# Mutating a minibinder against TusB

A protein surface that mixes charged and oily groups poses an awkward chemical problem. A binder gains from shielding the oily parts from water, but it pays for every charged or polar group it covers without offering a partner. The site on TusB from Serratia proteamaculans is such a surface, with aspartates, glutamates and arginines lying alongside aromatic rings and small nonpolar side chains.

The target sequence was: MLYTLSRSPTQCDLPALLRLTAAGDDLLLLQDGVLAGLAGSAHLELLLNAPISLYALQDDLEARGLTGHFSHKITVIGYNHFVELTEKHRSQMSW

The starting design, a helical minibinder of 64 residues, was: SRALFKRLAKRLGFPGEERREMEPLIERVMDLAERRGDEDYYIQMLDILIEQFNDAAAIRARRQ

In silico complex, binder last:
């Protein structure tokens, strides 16, 4: 499953999303969802402990001025890689 | 389907460079949706891409 998170982690139930995840799933952080990957955030610890591969869209980091504050453990990707993730999985869930 | 693509281009009425960059992505998503027979996938991806460009533009405008 490909999950996309477009809302701030303070405005959604991130633990509930992460309970649905399994090995082989991908999570892409979009828009305000990139806030979950900020270095030192409690939300980042939740993400890193889940059995899921983590991605974030570079354009959303740059628009928000967050590139220098973002975790190195999350793979930053462009739109072409985003489409590749949708090819890898047959279904998506926007959280 | 072609009509939906034209409506998307109108909704993405952001600078031509950004629209030009998006055309190959939209074509790739359309081809994949047709191969799967999955119109819902196409609509979902268009909504995500539209929202992404609108959000980025709004953020950049506020930072000026």
């Amino acid at each position: 499953m490909l999950y996309t998170l477009s809302r701030s982690p303070t405005q959604c139930d991130l633990p509930a999303l992460l309970r649905l995840t399994a090995a082989g799933d991908d999570l892409l952080l979009l828009q305000d969802g990139v806030l979950a990957g900020l270095a030192g955030s409690a939300h980042l610890e939740l993400l890193l402990n889940a059995p899921i591969s983590l991605y974030a869209l570079q354009d959303d980091l740059e628009a928000r001025g967050l590139t220098g504050h973002f975790s190195h453990k999350i793979t930053v990707i462009g739109y072409n890689h985003f489409v590749e993730l949708t090819e890898k999985h047959r279904s998506q869930m926007s959280w | 389907s072609r009509a939906l693509f034209k409506r998307l281009a109108k909704r993405l009425g952001f600078p031509g460079e950004e629209r030009r960059e998006m055309e190959p992505l939209i074509e790739r998503v359309m081809d994949l949706a047709e191969r799967r027979g999955d119109e819902d996938y196409y609509i979902q991806m268009l909504d995500i891409l539209i929202e992404q460009f609108n959000d980025a533009a709004a953020i950049r405008a506020r930072r000026q």

All structures and binding effects described here, however plausible, were computed rather than measured. A script chose the mutations, and each mutant was built on and compared with the running best, initially the starting design. That design had no reliably predicted position on TusB.

## I59L

Changing binder residue I59 to leucine left predicted binding as poor as before. The mutation only moved a branch point in a nonpolar side chain on helix 3. Neither version could be placed on TusB with confidence, so the starting design stayed the running best.

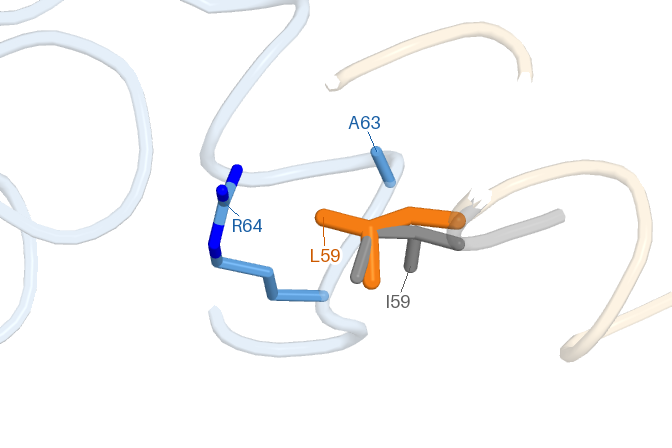
Binder mutation I59L, with the old side chain in gray, the new one in orange and target residues A63 and R64 in blue. In every panel, a dashed line is a polar contact in that particular model; the text counts only contacts that most of the models share.

## M45L and D55Y

Together, M45L and D55Y were expected to leave affinity equally poor. One put a branched side chain on helix 3 and the other replaced an acid with an aromatic ring, but the binder still had no dependable placement. Neither was kept.

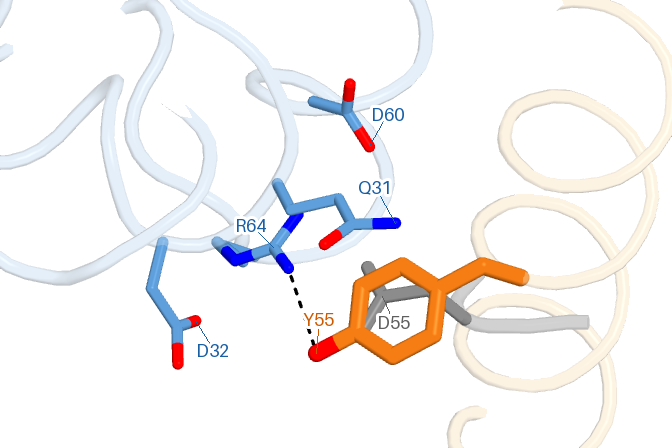
Binder mutation D55Y with target residues Q31, D32, D60 and R64.

## Y41L, M45I and E51S

The combination of Y41L, M45I and E51S was predicted to strengthen binding greatly. Helix 3 now had a defined place on the target. Binder L41 rested against TusB's strand residues S91 and Q92, and binder I45 against its T86 and Q92. Farther along, binder S51 hydrogen-bonded to target Q31.

Compact, branched side chains at 41 and 45 may have let the helix sit closer, and removing the glutamate may have helped near an acidic part of TusB. No single mutation could be credited, and all three entered the running best.

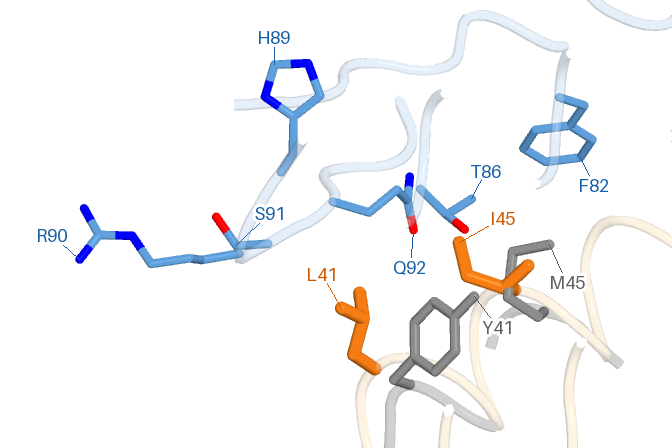
Binder mutations Y41L and M45I with target residues F82, T86, H89, R90, S91 and Q92.

## M22K, I45F and R60I

A mutant carrying M22K, I45F and R60I was predicted to weaken binding severely and was discarded. It no longer had a trustworthy position on TusB.

Binder R60 had formed a salt bridge and a hydrogen bond with target D59 while leaning on target A63, and isoleucine could supply neither polar interaction. Phenylalanine may also have been too bulky where binder I45 had met target T86 and Q92. Binder M22 had made no consistent target contact, although a new charge there could have disturbed helix 2.

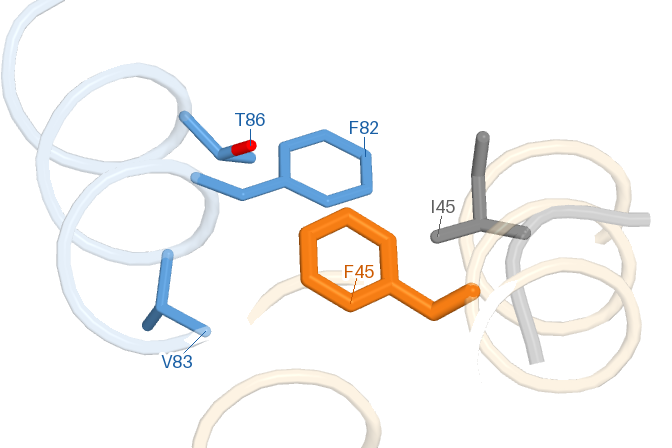
Binder mutation I45F, with the old binder laid onto the new pose, beside target residues F82, V83 and T86.

## Q52A and D55E

Pairing Q52A with D55E was expected to enhance affinity by a large margin, and both were carried forward. Binder Q52 had touched target Q31, L57, D60 and Y79, with hydrogen bonds to D60 and Y79. Alanine kept only the contact with Q31. Binder E55 retained the aspartate's salt bridge to target R64, remained near the like-charged target D60, and added a hydrogen bond to target Q31.

Nearby, binder F53 came to rest on target Y79 and binder A56 on target D59, though some contacts toward the other end of the helix were lost. One reading is that alanine let this stretch settle closer while the longer glutamate reached its partners more easily. Giving up hydrogen bonds can cost little when water takes their place.

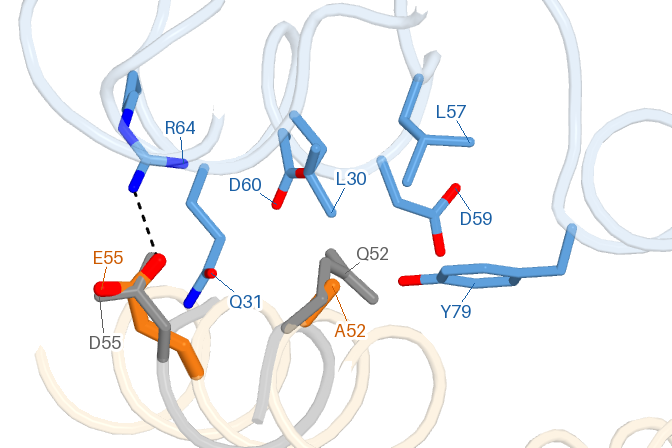
Binder mutations Q52A and D55E with target residues including Q31, L57, D60, R64 and Y79.

## I26L, L32T and A61R

Predicted binding hardly moved with I26L, L32T and A61R, so the running best stood. Binder positions 26 and 61 had no lasting contact with TusB in either form. Threonine at 32 only grazed target E87, against which leucine had packed. Small gains elsewhere, including a hydrogen bond from binder Q44 to target Q92, may have compensated.

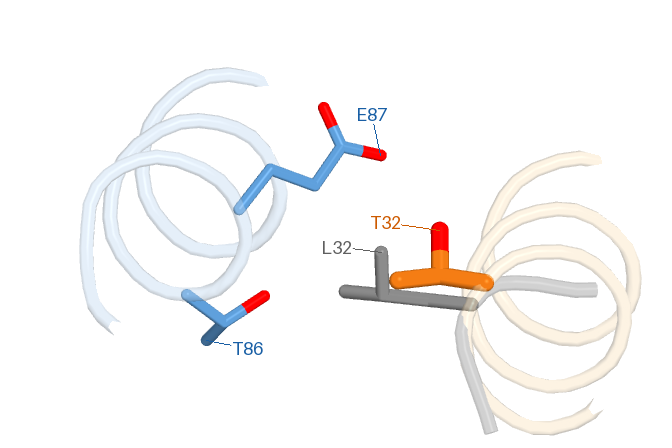
Binder mutation L32T with target residues T86 and E87.

## G13A and A56V

G13A with A56V was expected to leave affinity about the same, and the pair was not adopted. Binder V56 reached target D60 and A63 as well as D59, while the loop residue at 13 stayed off the interface. Binder R60 traded its contact with target A63 for a salt bridge to target E62. Other packing was lost, including that of binder M22 on target Y79, which perhaps offset the gains.

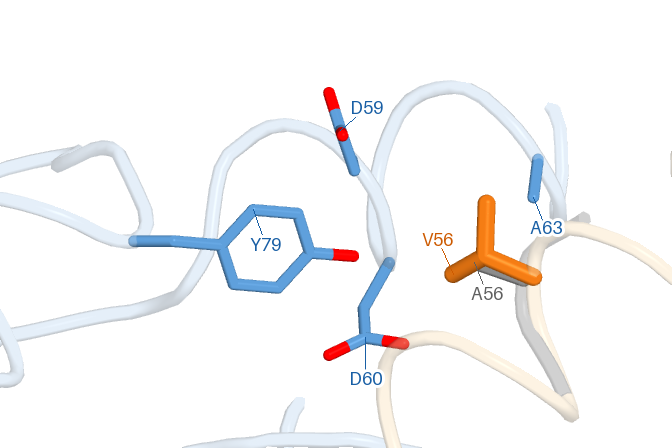
Binder mutation A56V with target residues D59, D60, A63 and Y79.

## Y42G

On its own, Y42G made little difference to predicted binding and was not retained. The binder's tyrosine had only brushed target T86 and H89, and glycine made no steady contact. That a whole ring could go suggested it had contributed little.

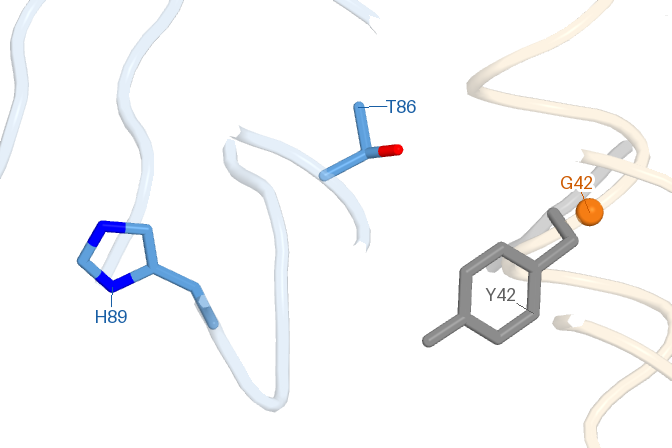
Binder mutation Y42G with target residues T86 and H89.

## F14G and A56V

Combining F14G with A56V was predicted to strengthen binding, and this mutant became the running best. Binder V56 again spanned target D59, D60 and A63, and binder R60 again gained a salt bridge to target E62. Loop position 14 did not engage TusB before or after.

Valine had brought no net benefit alongside G13A, so its contacts alone did not explain the result. The loop may have mattered indirectly, since glycine permits backbone shapes that other residues resist.

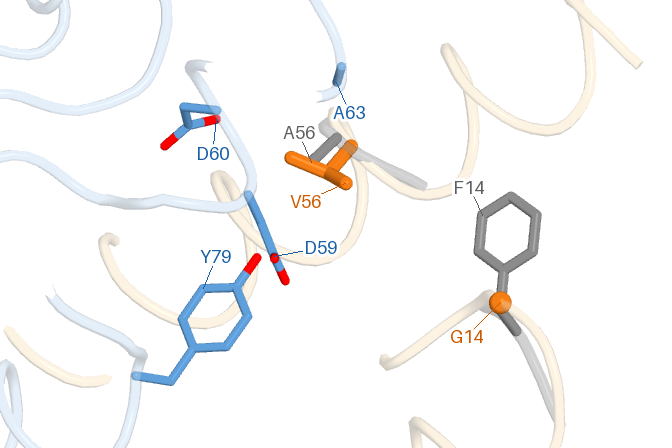
Binder mutations A56V and F14G with target residues D59, D60, A63 and Y79.

## F53Y

The single mutation F53Y was expected to enhance affinity slightly, and it joined the running best. Both rings lay against target Y79. The added hydroxyl made no new hydrogen bond to TusB, leaving the small gain unexplained by the contacts.

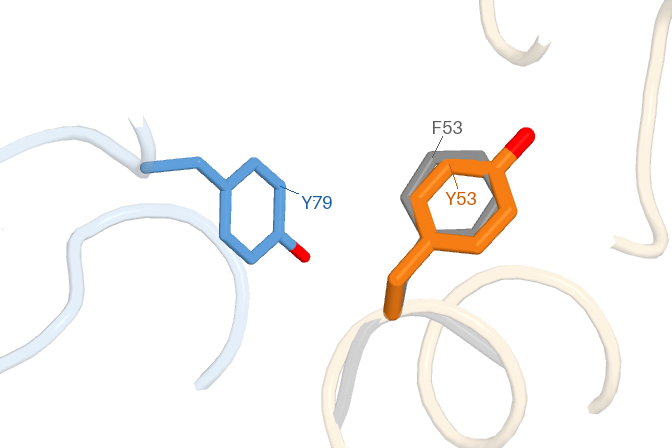
Binder mutation F53Y with target residue Y79.

## A9L and R62A

With A9L and R62A, binding was predicted to stay roughly level. Neither binder position had a persistent target contact in either version. The hydrogen bond from binder E55 to target Q31 disappeared, hinting that it was dispensable. The running best was unchanged.

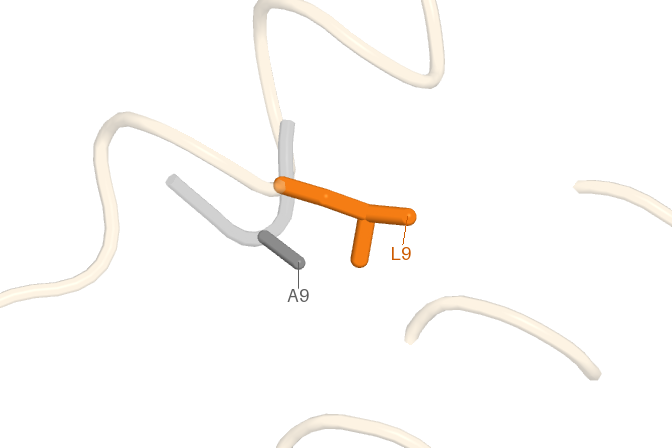
Binder mutation A9L, with no target residue close enough to be drawn.

## I45M and Y53F

Restoring two starting residues through I45M and Y53F was predicted to weaken binding, so neither reversal was kept. Methionine at binder position 45 still touched target T86 and Q92 but lost F82, which isoleucine had by then been contacting. Binder F53 still met target Y79. Because the ring swap alone had made only a slight difference, methionine probably accounted for part of the decline.

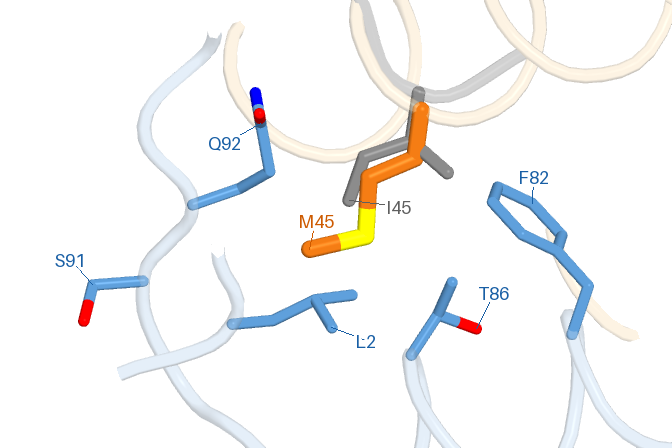
Binder mutation I45M with target residues L2, F82, T86, S91 and Q92.

## S51D

S51D was expected to reduce affinity, and serine stayed. By this stage binder S51 made only glancing contact with target Q31, as did the aspartate. Other contacts shifted, with binder I45 losing target F82 and Q92.

An acid at the rim of the interface may have lost some surrounding water without finding a partner. That would also fit the poor predictions for the designs with glutamate here, though the local contacts offered no clear cause.

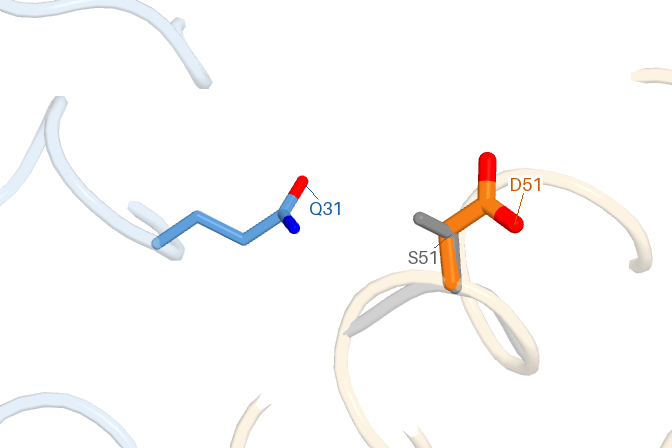
Binder mutation S51D with target residue Q31.

## L25Y and V56H

Introducing L25Y and V56H was predicted to weaken binding, and the mutant was set aside. Binder Y25 met target Y79, N80 and V83, just as leucine had. Binder H56 kept target D59 and hydrogen-bonded to Y79 but gave up D60 and A63.

Meanwhile, binder V29, I45 and Y53 lost their packing on target V83, F82 and Y79, respectively. Either larger side chain could have propped the binder away from this nonpolar patch.

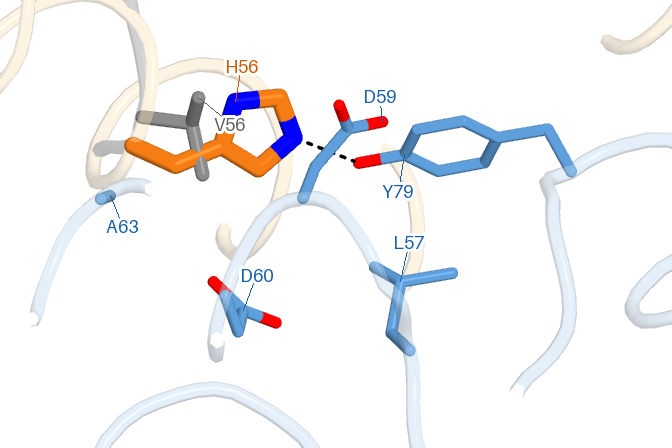
Binder mutation V56H with target residues L57, D59, D60, A63 and Y79.

## M22F and V56E

M22F together with V56E was expected to reduce affinity sharply, and both were dropped. Binder F22 preserved methionine's contact with target Y79. Binder E56 hydrogen-bonded to that tyrosine but placed a negative charge beside target D59 and D60.

The salt bridge from binder R60 to target D59 vanished, as did packing by binder I45 on target F82 and binder Y53 on target Y79. Charge repulsion was the likeliest cause, although M22F could not be ruled out.

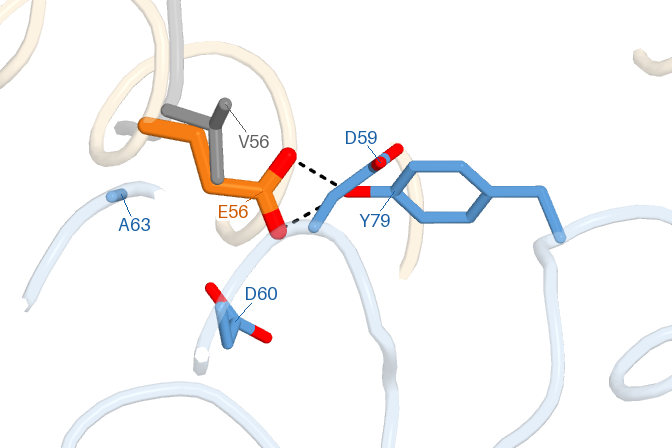
Binder mutation V56E with target residues D59, D60, A63 and Y79.

## A52H and E55N

The mutant with A52H and E55N was predicted to weaken binding greatly and went no further. Like the original glutamine, binder H52 reached target L57 and hydrogen-bonded to D60 and Y79. Binder N55 replaced the salt bridge to target R64 with a hydrogen bond from a neutral side chain.

On helix 2, binder L25 and V29 both lost target V83. This fitted the idea that bulk at 52 held the binder off the surface, but the missing charge at 55 may have mattered too.

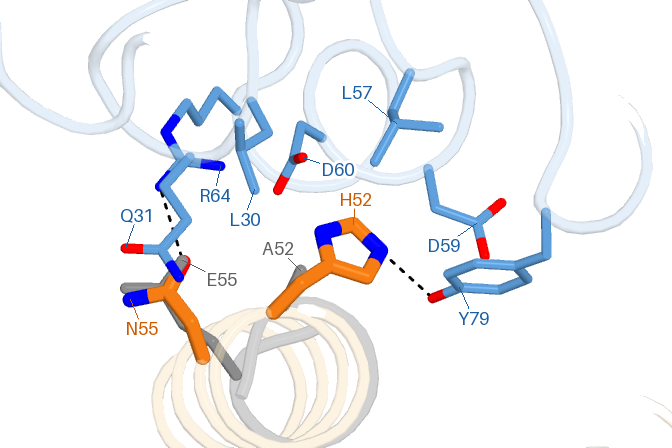
Binder mutations A52H and E55N with target residues including Q31, L57, D60, R64 and Y79.

## A57V and I59L

Making A57V and I59L together was expected to reduce affinity, so the running best remained. Binder position 57 stayed out of steady contact, while binder L59 touched target R64 in addition to A63. Binder R60 lost its salt bridge to target E62, but new salt bridges formed elsewhere, and the contacts gave no simple explanation.

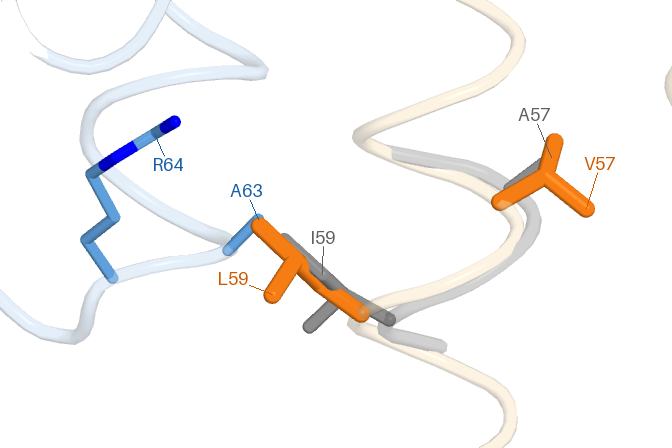
Binder mutations I59L and A57V with target residues A63 and R64.

## R36Y and Y42T

R36Y and Y42T were jointly predicted to weaken binding and were not kept. Binder R36 had hydrogen-bonded to the backbone of target E87 and H89. Tyrosine removed the like-charge pairing with target R90 but lost the bond to H89. Binder T42 no longer reached target T86, and binder I45 slipped off target F82 and Q92.

Since glycine had been tolerated at 42 in an earlier design, losing the arginine seemed the more probable cause.

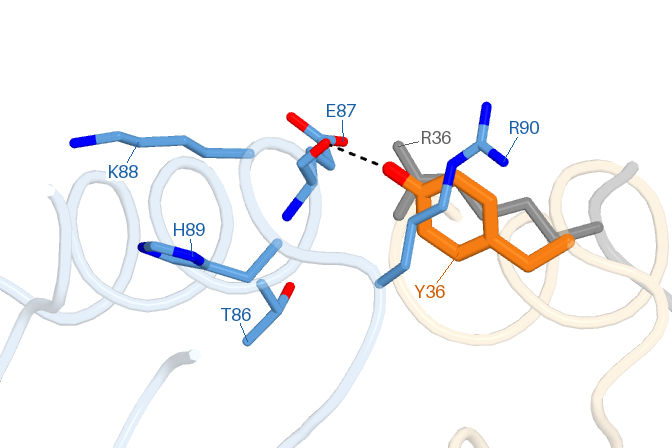
Binder mutation R36Y with target residues T86, E87, K88, H89 and R90.

## The best design overall

The best design was the mutant that added F53Y, with this sequence: SRALFKRLAKRLGGPGEERREMEPLIERVMDLAERRGDEDLYIQILDILISAYNEVAAIRARRQ

It carried F14G, Y41L, M45I, E51S, Q52A, F53Y, D55E and A56V. It was predicted to bind far more strongly than the starting design, through a confidently modelled interface on helices 2 and 3.

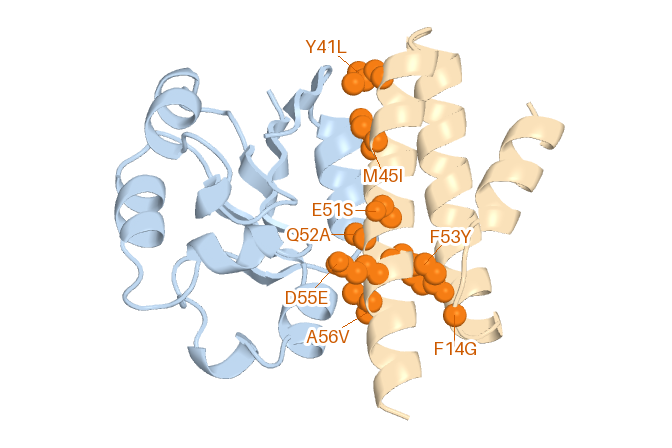
The whole final complex, with TusB in pale blue, the binder in pale orange and the side chains that differ from the start as orange spheres.

## What TusB wants from a binder

The predictions favored nonpolar cover for the target helix bearing Y79, F82, V83 and T86. Binder M22, L25, V29 and L32 supplied it from helix 2, and I45, I48, L49 and Y53 from helix 3, with L41 extending onto the neighboring target strand. Isoleucine appeared the best fit tried at 45, and tyrosine had a slight edge over phenylalanine at 53.

Near target Q31, D59 and D60, they favored small, uncharged binder residues: serine at 51, alanine at 52 and valine at 56, although the last two were never tested alone. Polar partners surrounded this core. Binder E55 paired with target R64, binder R60 with target D59 and E62, and binder R28 with target E87, while binder R36 held the target's backbone.

The predictions disfavored aspartate at binder position 51, as well as combinations that put an acid at 56, added bulk at 45, 52 or 56, or removed the charge at 36, 55 or 60. Designs that preserved close packing on the target helix fared better in the predictions than those that gave it up while gaining hydrogen bonds.